A minibinder on the surface of a bacterial 5' nucleotidase

The binder covered a patch of an NT5C-type 5' nucleotidase from Pseudomonadota made up of a short strand, the loops on either side of it and part of a nearby helix. Nonpolar side chains and exposed backbone lay in the middle of this surface, with charged groups around the rim. The binding effects described here came from predictions on computed structures, and neither the effects nor the structures were measured.

Target sequence: MSNRVFIDMDGVIVDFESYMQRSRMTAEEVKHQPGAYLNMTPIDGAIEAVRSVIDMGFEVWIATKPPTGIPYAYSDKVQWILINLPELKRRIIITHDKGLLGDAGDYLCDDRPYKANCEKFQGQLLAFVDGFHWPQALAILSKASTSLTLGITGGHGSRKE

Starting binder, 63 residues: DDDDDDDDDDDDDEETIAEIKEVLERLAARYRKRAENGGEGEEEIQRILYLNFKAWLKKLERQ

Structure prediction before any mutation:
């Protein structure tokens, strides 16, 4: 049984839209502004939600696609995690293809399931769209974590100690 | 003819509504099948994910 949760940044934990409004810039202008991704605020409640997923016993990874060919956006996204979620400093995946990630028992939290090849993700795609947000995702993951705890009785022996 | 392929702005471009609907229909179908084939606890989660994609499809149909 897999126990990994891959979490997107923009629209899931990072509030790209509020930054566009504050800066009065288009999305394209924001993507090309050095420091923009670093200066975005967390989505309300998202940091606490990610920490709850960790506390449930899941192996949590950030999985993010920066704008293609803009190196400082890659660096700014990493710095954002170092500041806001330092416990994930070694769990950052930068990829242009999220279909390469995970196995059938894993989860992906993403707000644009039609991008970054998310459709080919083999696990459960928790799409943050149309009224589905962290409360709904946490309910699903909490239910799954009960099986994860009981899965120890299945003799898998994946304990890391 | 080797010069006419310029696709360095791939996933950052906006998809059409039709392209989005096609992906959502495939995802909804996948989770419906998983719900039919899964165990009782997994069936519930798969059904929730199916309904999420179906709700989004309904919203897009009014576009």
């Amino acid at each position: 049984m897999s126990n990994r949760v891959f979490i997107d940044m923009d629209g899931v934990i990072v509030d790209f839209e509020s930054y566009m409004q504050r800066s009065r810039m288009t999305a394209e202008e924001v993507k090309h502004q050095p420091g923009a991704y670093l200066n975005m605020t967390p989505i309300d409640g998202a940091i606490e939600a990610v920490r709850s997923v960790i506390d449930m016993g899941f192996e949590v990874w950030i999985a993010t696609k920066p704008p293609t060919g803009i190196p400082y956006a890659y660096s700014d996204k990493v710095q954002w995690i170092l500041i806001n979620l330092p416990e994930l400093k070694r769990r950052i995946i930068i990829t242009h293809d999220k279909g390469l990630l995970g196995d059938a028992g894993d989860y992906l939290c993403d707000d644009r399931p039609y991008k970054a090849n998310c459709e080919k993700f083999q696990g459960q795609l928790l799409a943050f769209v149309d009224g589905f947000h962290w409360p709904q995702a946490l309910a699903i993951l909490s239910k799954a974590s009960t099986s994860l705890t009981l899965g120890i009785t299945g003799g898998h022996g994946s304990r890391k100690e | 003819d080797d010069d006419d392929d310029d696709d360095d702005d791939d996933d950052d471009d906006e998809e059409t509504i039709a392209e989005i609907k096609e992906v959502l229909e495939r995802l909804a179908a996948r989770y419906r099948k998983r719900a039919e084939n899964g165990g009782e606890g997994e069936e519930e989660i798969q059904r929730i994910l199916y309904l999420n994609f179906k709700a989004w499809l309904k919203k897009l149909e009014r576009q």

The binder began with an acidic stretch containing a short first helix, followed by two long helices. Its second helix lay across the target's Tyr114, Glu119 and Leu125, and its third ran from Lys143 past Leu126 to Asp130. All substitutions were in the binder, and each mutant was compared with the parent, the best design up to that point.

The combination of R26L, L27K and Q46L was computed to be strongly unfavorable. In the parent's second helix, Arg26 formed a salt bridge with the target's Glu119, and Leu27 rested against Glu119 and Leu125. Gln46, in the third helix, only grazed the target's Gln124. The mutant could not be placed reliably, but removing an ion pair while putting a charge into a nonpolar contact was a plausible cause.

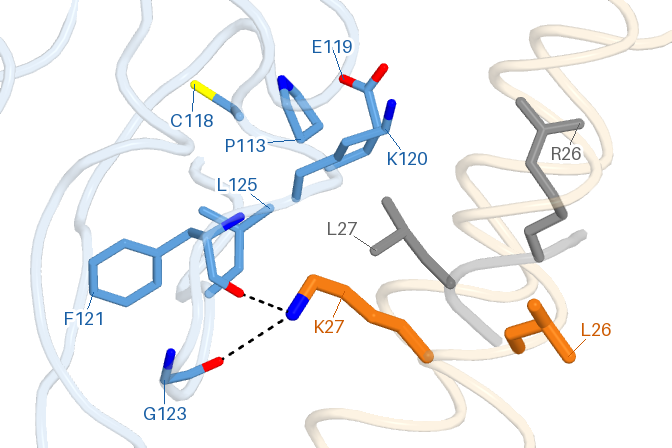
L27K and R26L near the target's Glu119 and Leu125, with old side chains gray, new ones orange and target residues blue. Here and below, any dashes link polar atoms that lie close in one sampled model; the description keeps to bonds found in a majority of the models.

D12E with L27Q gave an unfavorable computed effect. The binder's loop residue Asp12 had paired with the target's Lys65, lain against Pro67 and hydrogen-bonded to the backbone of Thr68. Glutamate, longer by one methylene, merely brushed Lys31 and Pro67, and the binder's Asp11 also left Lys65. Gln27 gained a hydrogen bond to the backbone of the target's Glu119 but lost Leu125. Keeping the charge at position 12 had not preserved its geometry.

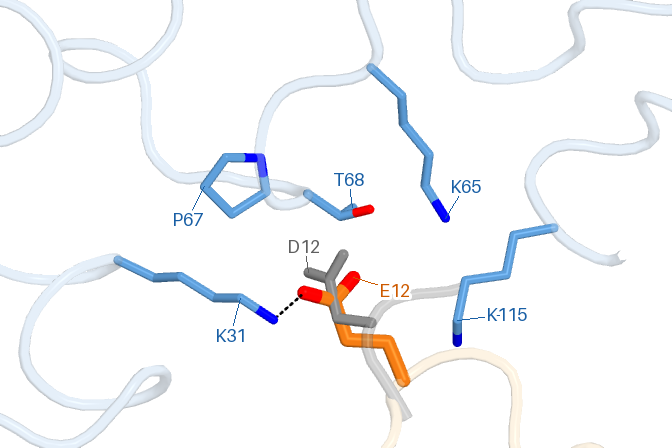
D12E with the target's Lys65, Pro67 and Thr68.

Together, E15Y, R30E and E44D were computed to be about neutral, and the parent was kept. In the second helix, Tyr15 still lay against the target's Tyr114 and Lys115, without the salt bridge of Glu15, and Glu30 lost the hydrogen bond from Arg30 to the Glu119 backbone. In the third, Asp44 retained the salt bridge to the target's Lys143. The lost polar contacts seemed dispensable, or were offset by a new contact between the binder's Leu49 and the target's Phe132.

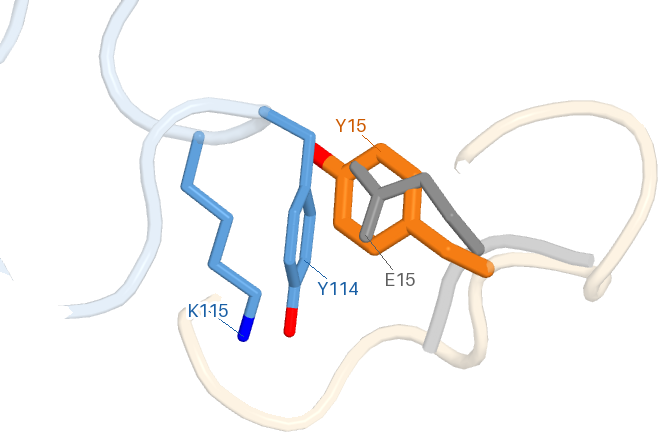
E15Y beside the target's Tyr114 and Lys115.

For D12A with R30H, the computed result was unfavorable. Neither new side chain held a steady contact, so the links to the target's Lys65, Pro67, Thr68 and Glu119 went, as did the bond from the binder's Arg34 to the Gln122 backbone. Since an earlier mutant had tolerated losing Arg30, the loss of Asp12 was the likelier cause.

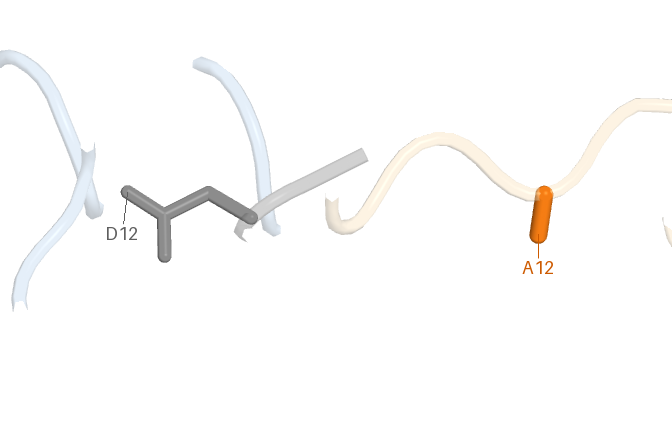
D12A, with the old binder overlaid on the new pose and no target residue near enough to draw.

A mutant carrying E44D, I45V and F53N in the third helix was computed to be highly unfavorable, and its position on the target was uncertain. The parent's Ile45 had contacted the target's Ile140 and Lys143, and its Phe53 had covered Pro113, Leu125 and Ala127. E44D had been tolerated before, which pointed to the lost nonpolar surface, especially the exchange of an aromatic ring for a small amide.

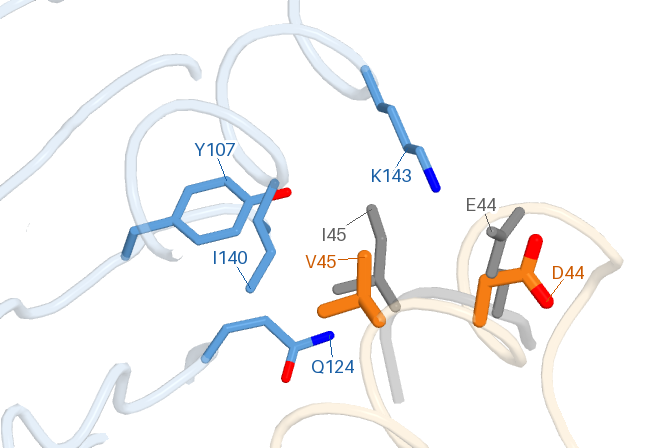
I45V and E44D near the target's Ile140 and Lys143.

Pairing V23Y with R26L carried a large computed penalty. The binder's Val23 had fitted against the target's Tyr114 and Glu119, one helical turn from the salt bridge made by Arg26. No dependable complex emerged, so crowding by the tyrosine and loss of the ion pair both remained possible explanations.

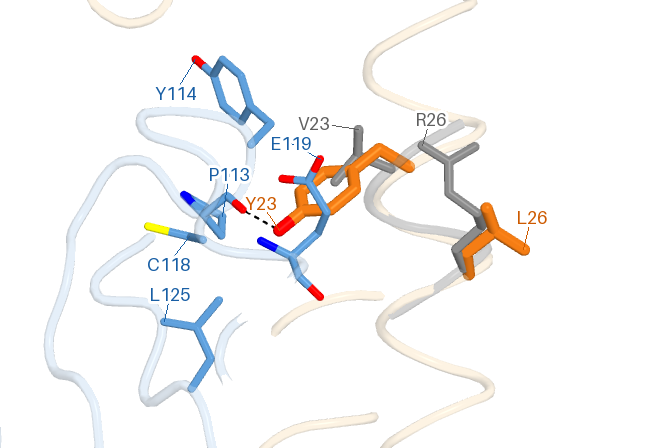
V23Y and R26L with the target's Tyr114, Glu119 and Leu125.

D11E with N52H was computed to be favorable, and this mutant became the parent. In the binder's loop, Glu11 kept the backbone hydrogen bond to the target's Lys115 but gave up Lys65. In the third helix, His52 preserved the asparagine's bond to the Ala127 backbone and its contact with Phe132, and also reached Val129. The binder's Ile45 gained the target's Ala144, while its Phe53 lost Pro113. An imidazole offers a flat face as well as hydrogen bonding, which may have suited this site, although neither substitution was tested alone.

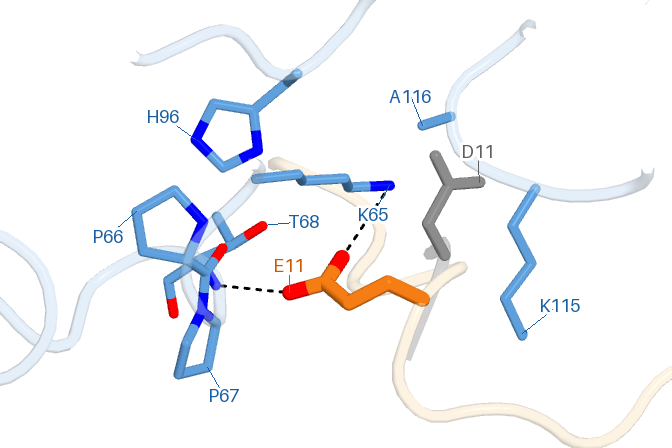
D11E near the target's Lys65, Pro67 and Lys115.

The computed effect of E19K with I20M, both in the second helix, was strongly unfavorable. The parent's Glu19 had no steady partner, whereas its Ile20 leaned on the target's Tyr114. The mutant lacked a trustworthy pose, and these few contacts did not explain so large an effect.

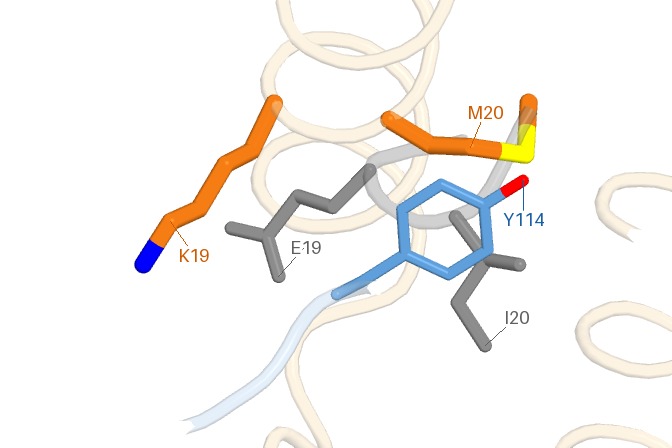
I20M and E19K beside the target's Tyr114.

G38A, Q46N and W56A together made little computed difference and were not retained. Position 38, in a binder loop, stayed clear of the target, and Asn46 hydrogen-bonded to the target's Gln124. Trp56, in the third helix, had covered the target's Pro113, Tyr114 and Val129, whereas alanine only skimmed Val129 and Asp130. The large ring thus appeared less important than its contacts suggested, unless the other changes compensated.

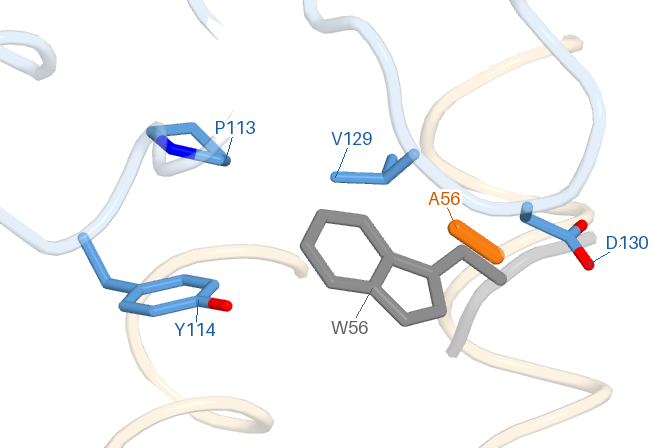
W56A with the target's Pro113, Tyr114, Val129 and Asp130.

Combining D10I, E11R and I45K was computed to be very unfavorable. Loop positions 10 and 11 both lost backbone hydrogen bonds to the target's Lys115, although Ile10 found Tyr114. Lys45 abandoned the isoleucine's nonpolar partners on the target, Ile140 and Ala144, for Tyr107 and Gln124. The binder shifted, and its Ile48 also left Ile140. New polar contacts apparently did not repay the loss of packing on the target's helix.

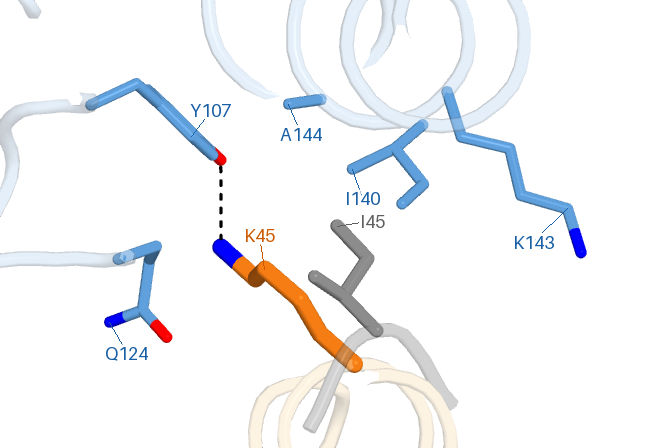
I45K among the target's Tyr107, Gln124, Ile140 and Ala144.

V23Y with A55F was also computed to be markedly unfavorable, leaving no credible pose. The parent's Ala55, in the third helix, had scarcely reached the target's Asp130. This time the binder kept Arg26, which strengthened the suspicion that tyrosine was too bulky for the valine's place against the target's Tyr114 and Glu119, though the phenylalanine could have contributed.

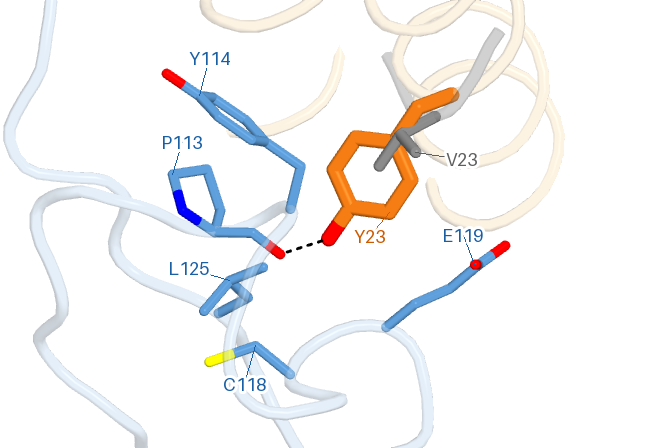
V23Y near the target's Tyr114 and Glu119.

A large unfavorable effect was computed for L27I, L49M and K59L together. The parent's Leu27 and Leu49 met the target's strand from different helices, at Leu125 and at Gln124 and Leu126, respectively, while its Lys59 paired with Asp130. The mutant's placement was unresolved. Altered side-chain shape, the missing salt bridge or both could have been responsible.

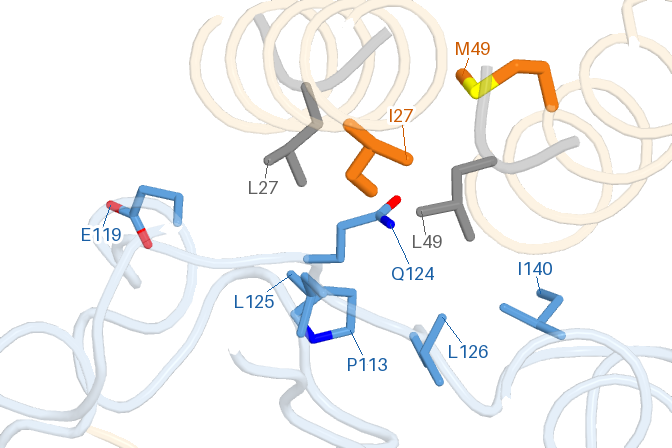
L27I and L49M along the target's Gln124, Leu125 and Leu126.

The set D8N, L24Y and W56A proved favorable by computation and was carried forward as the new parent. Asn8 in the first helix and Tyr24 in the second replaced residues without steady contacts, and lightly touched the target's Lys115 and its Pro113 and Val129, respectively. Ala56 again surrendered the tryptophan's packing, so Tyr24 may have taken up some of the vacated space. The binder shifted and gained hydrogen bonds from its Arg30 to the target's Phe121 backbone and from its Gln46 to Gln124. The benefit belonged to the three substitutions as a group.

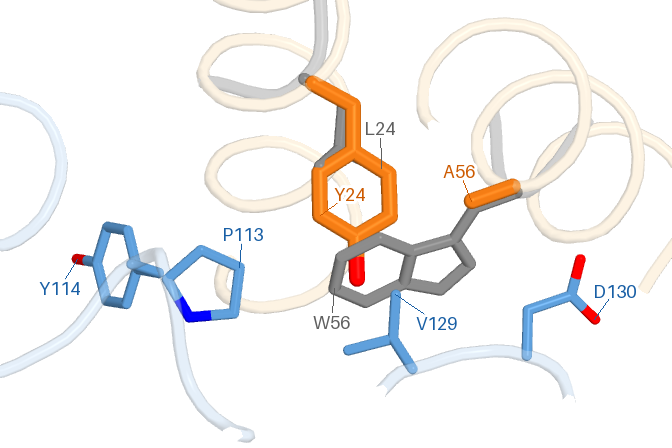
W56A and L24Y near the target's Pro113, Tyr114 and Val129.

With E14P, E19K and R32K, predicted binding was essentially unchanged, and the parent stayed. None of these second-helix positions held the target steadily before or after, which probably explained the tolerance. A shift in pose brought the binder's Glu11 to the target's Arg112 and Tyr114 without evident benefit.

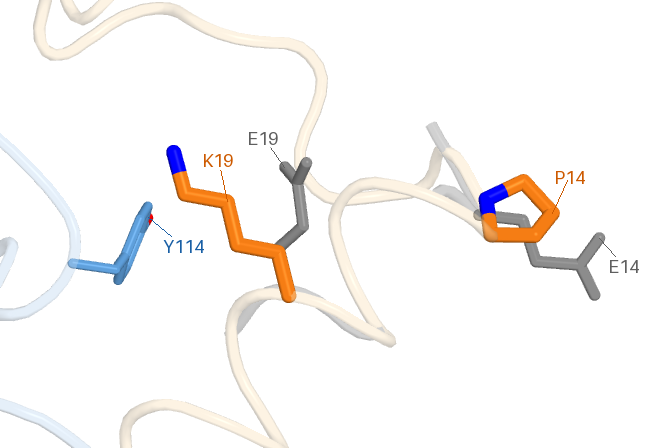
E19K and E14P with the target's Tyr114.

E19K, V23Q and F53L in combination were computed to be severely unfavorable. Lys19 again had no partner, and Gln23 lost the valine's hold on the target's Tyr114 and Glu119. The binder adopted a different pose, with Leu53 against the target's Pro113, Tyr114 and Glu119 instead of Leu125 and Ala127. Val23 and Phe53 therefore seemed to help set the register of the helices.

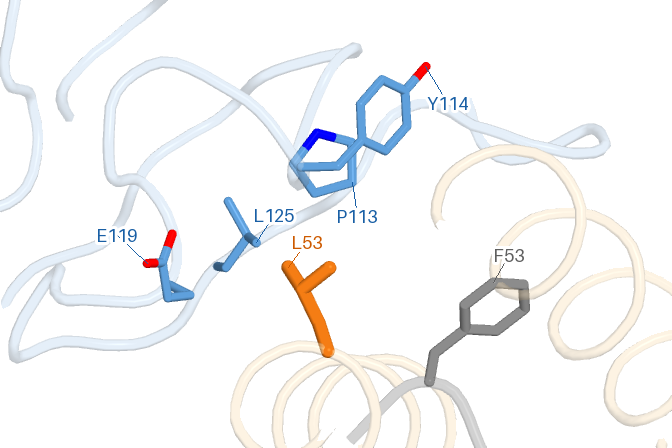
F53L with the target's Pro113, Tyr114, Glu119 and Leu125, the old binder overlaid on the new pose.

Computation placed the mutant with D7E, V23I and L27F far on the unfavorable side, without a reliable binding mode. Position 7 kept a negative charge that in the parent lay near the target's Glu28. The other substitutions enlarged neighboring side chains that shared the target's Glu119, suggesting that nonpolar character was insufficient there without the matching size.

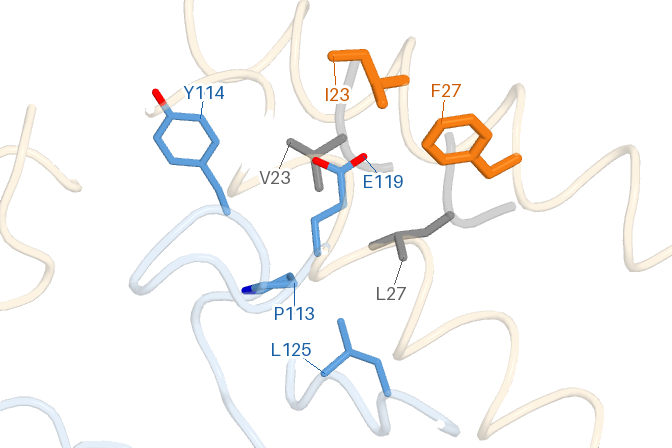
V23I and L27F near the target's Tyr114, Glu119 and Leu125, the mutant overlaid on the parent's pose.

Introducing E19R, A55V and A56D was computed to be strongly unfavorable, and the model did not settle on a pose. The parent's Glu19 had no steady contact, but both alanines lay at the edge of the target's Asp130. Asp56 may have been repelled by that carboxylate, and β-branched valine suits a helix less well than alanine.

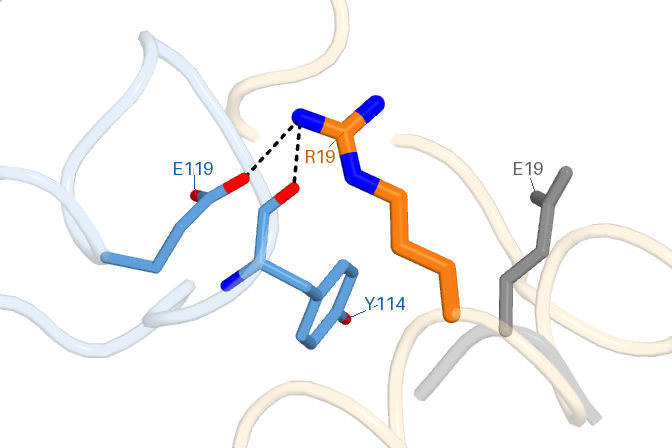
E19R near the target's Tyr114 and Glu119.

On the current parent, E19K with I20M was computed to be roughly neutral and was not adopted. Met20 kept the contact with the target's Tyr114, and Lys19 bonded to that residue's backbone as the binder shifted. The same pair had been very costly before D8N, L24Y and W56A were present, so its predicted effect depended on the background.

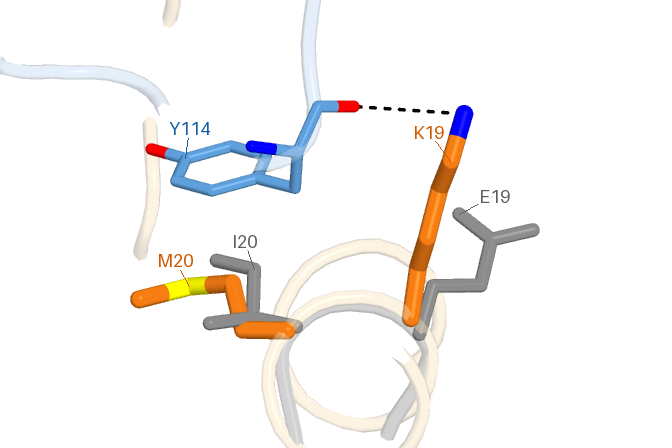
I20M and E19K with the target's Tyr114.

L49M with A56G produced a large, unfavorable computed change. Met49 kept the target's Leu126 but exchanged Gln124 for Phe132, and Gly56 retained only a glancing contact with Asp130. As the binder moved, its Ile45 lost the target's Ala144 and its Phe53 lost Leu125. The flexible methionine and helix-weakening glycine may both have loosened the third helix.

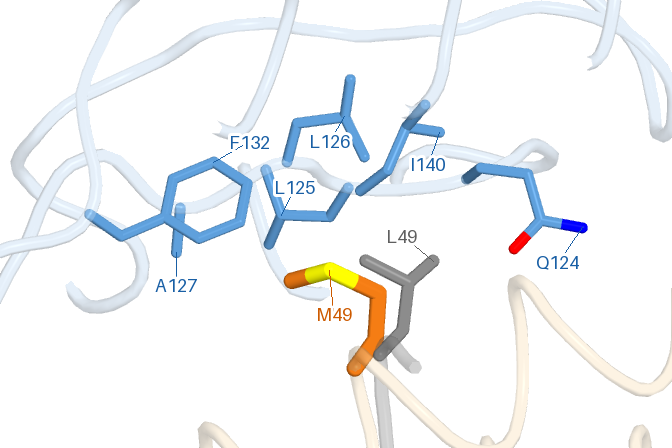
L49M among the target's Gln124, Leu126 and Phe132.

The best design overall combined D8N, D11E, L24Y, N52H and W56A. It was predicted to bind far better than the starting binder, with a confidently modelled interface.

Final binder: DDDDDDDNDDEDDEETIAEIKEVYERLAARYRKRAENGGEGEEEIQRILYLHFKAALKKLERQ

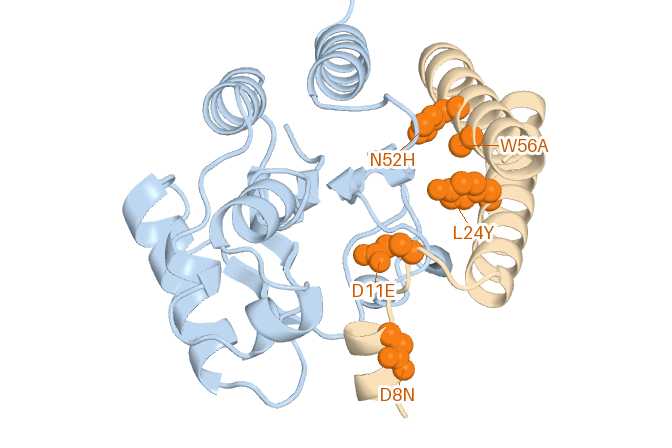
The final complex, with the target pale blue, the binder pale orange and side chains that differ from the start as orange spheres.

Because substitutions always came in groups, preferences at single positions remained inferences. The predictions favored a closely fitted nonpolar center: the binder's Val23 and Leu27 against the target's Tyr114, Glu119 and Leu125, its Phe53 on Leu125 and Ala127, its Leu49 on Gln124 and Leu126, and its Ile45 on Ile140 and Ala144. Every mutant that altered one of these five was computed to be unfavorable, even when the replacement was conservative.

Around this center, the favored binder offered hydrogen bonds to the target's backbone from Arg30, Tyr31, Arg34 and His52, although Arg30 appeared replaceable. It matched the target's charges with Arg26 at Glu119, Lys59 at Asp130, an acid at position 44 facing Lys143, and an acidic N-terminal stretch near Lys65 and Arg112, in which Asp12 was best left unchanged. The predictions favored alanine at position 56 in company with Tyr24, and argued against glycine or aspartate there, extra bulk at 23, 27 or 55, and polar or charged side chains in the nonpolar center.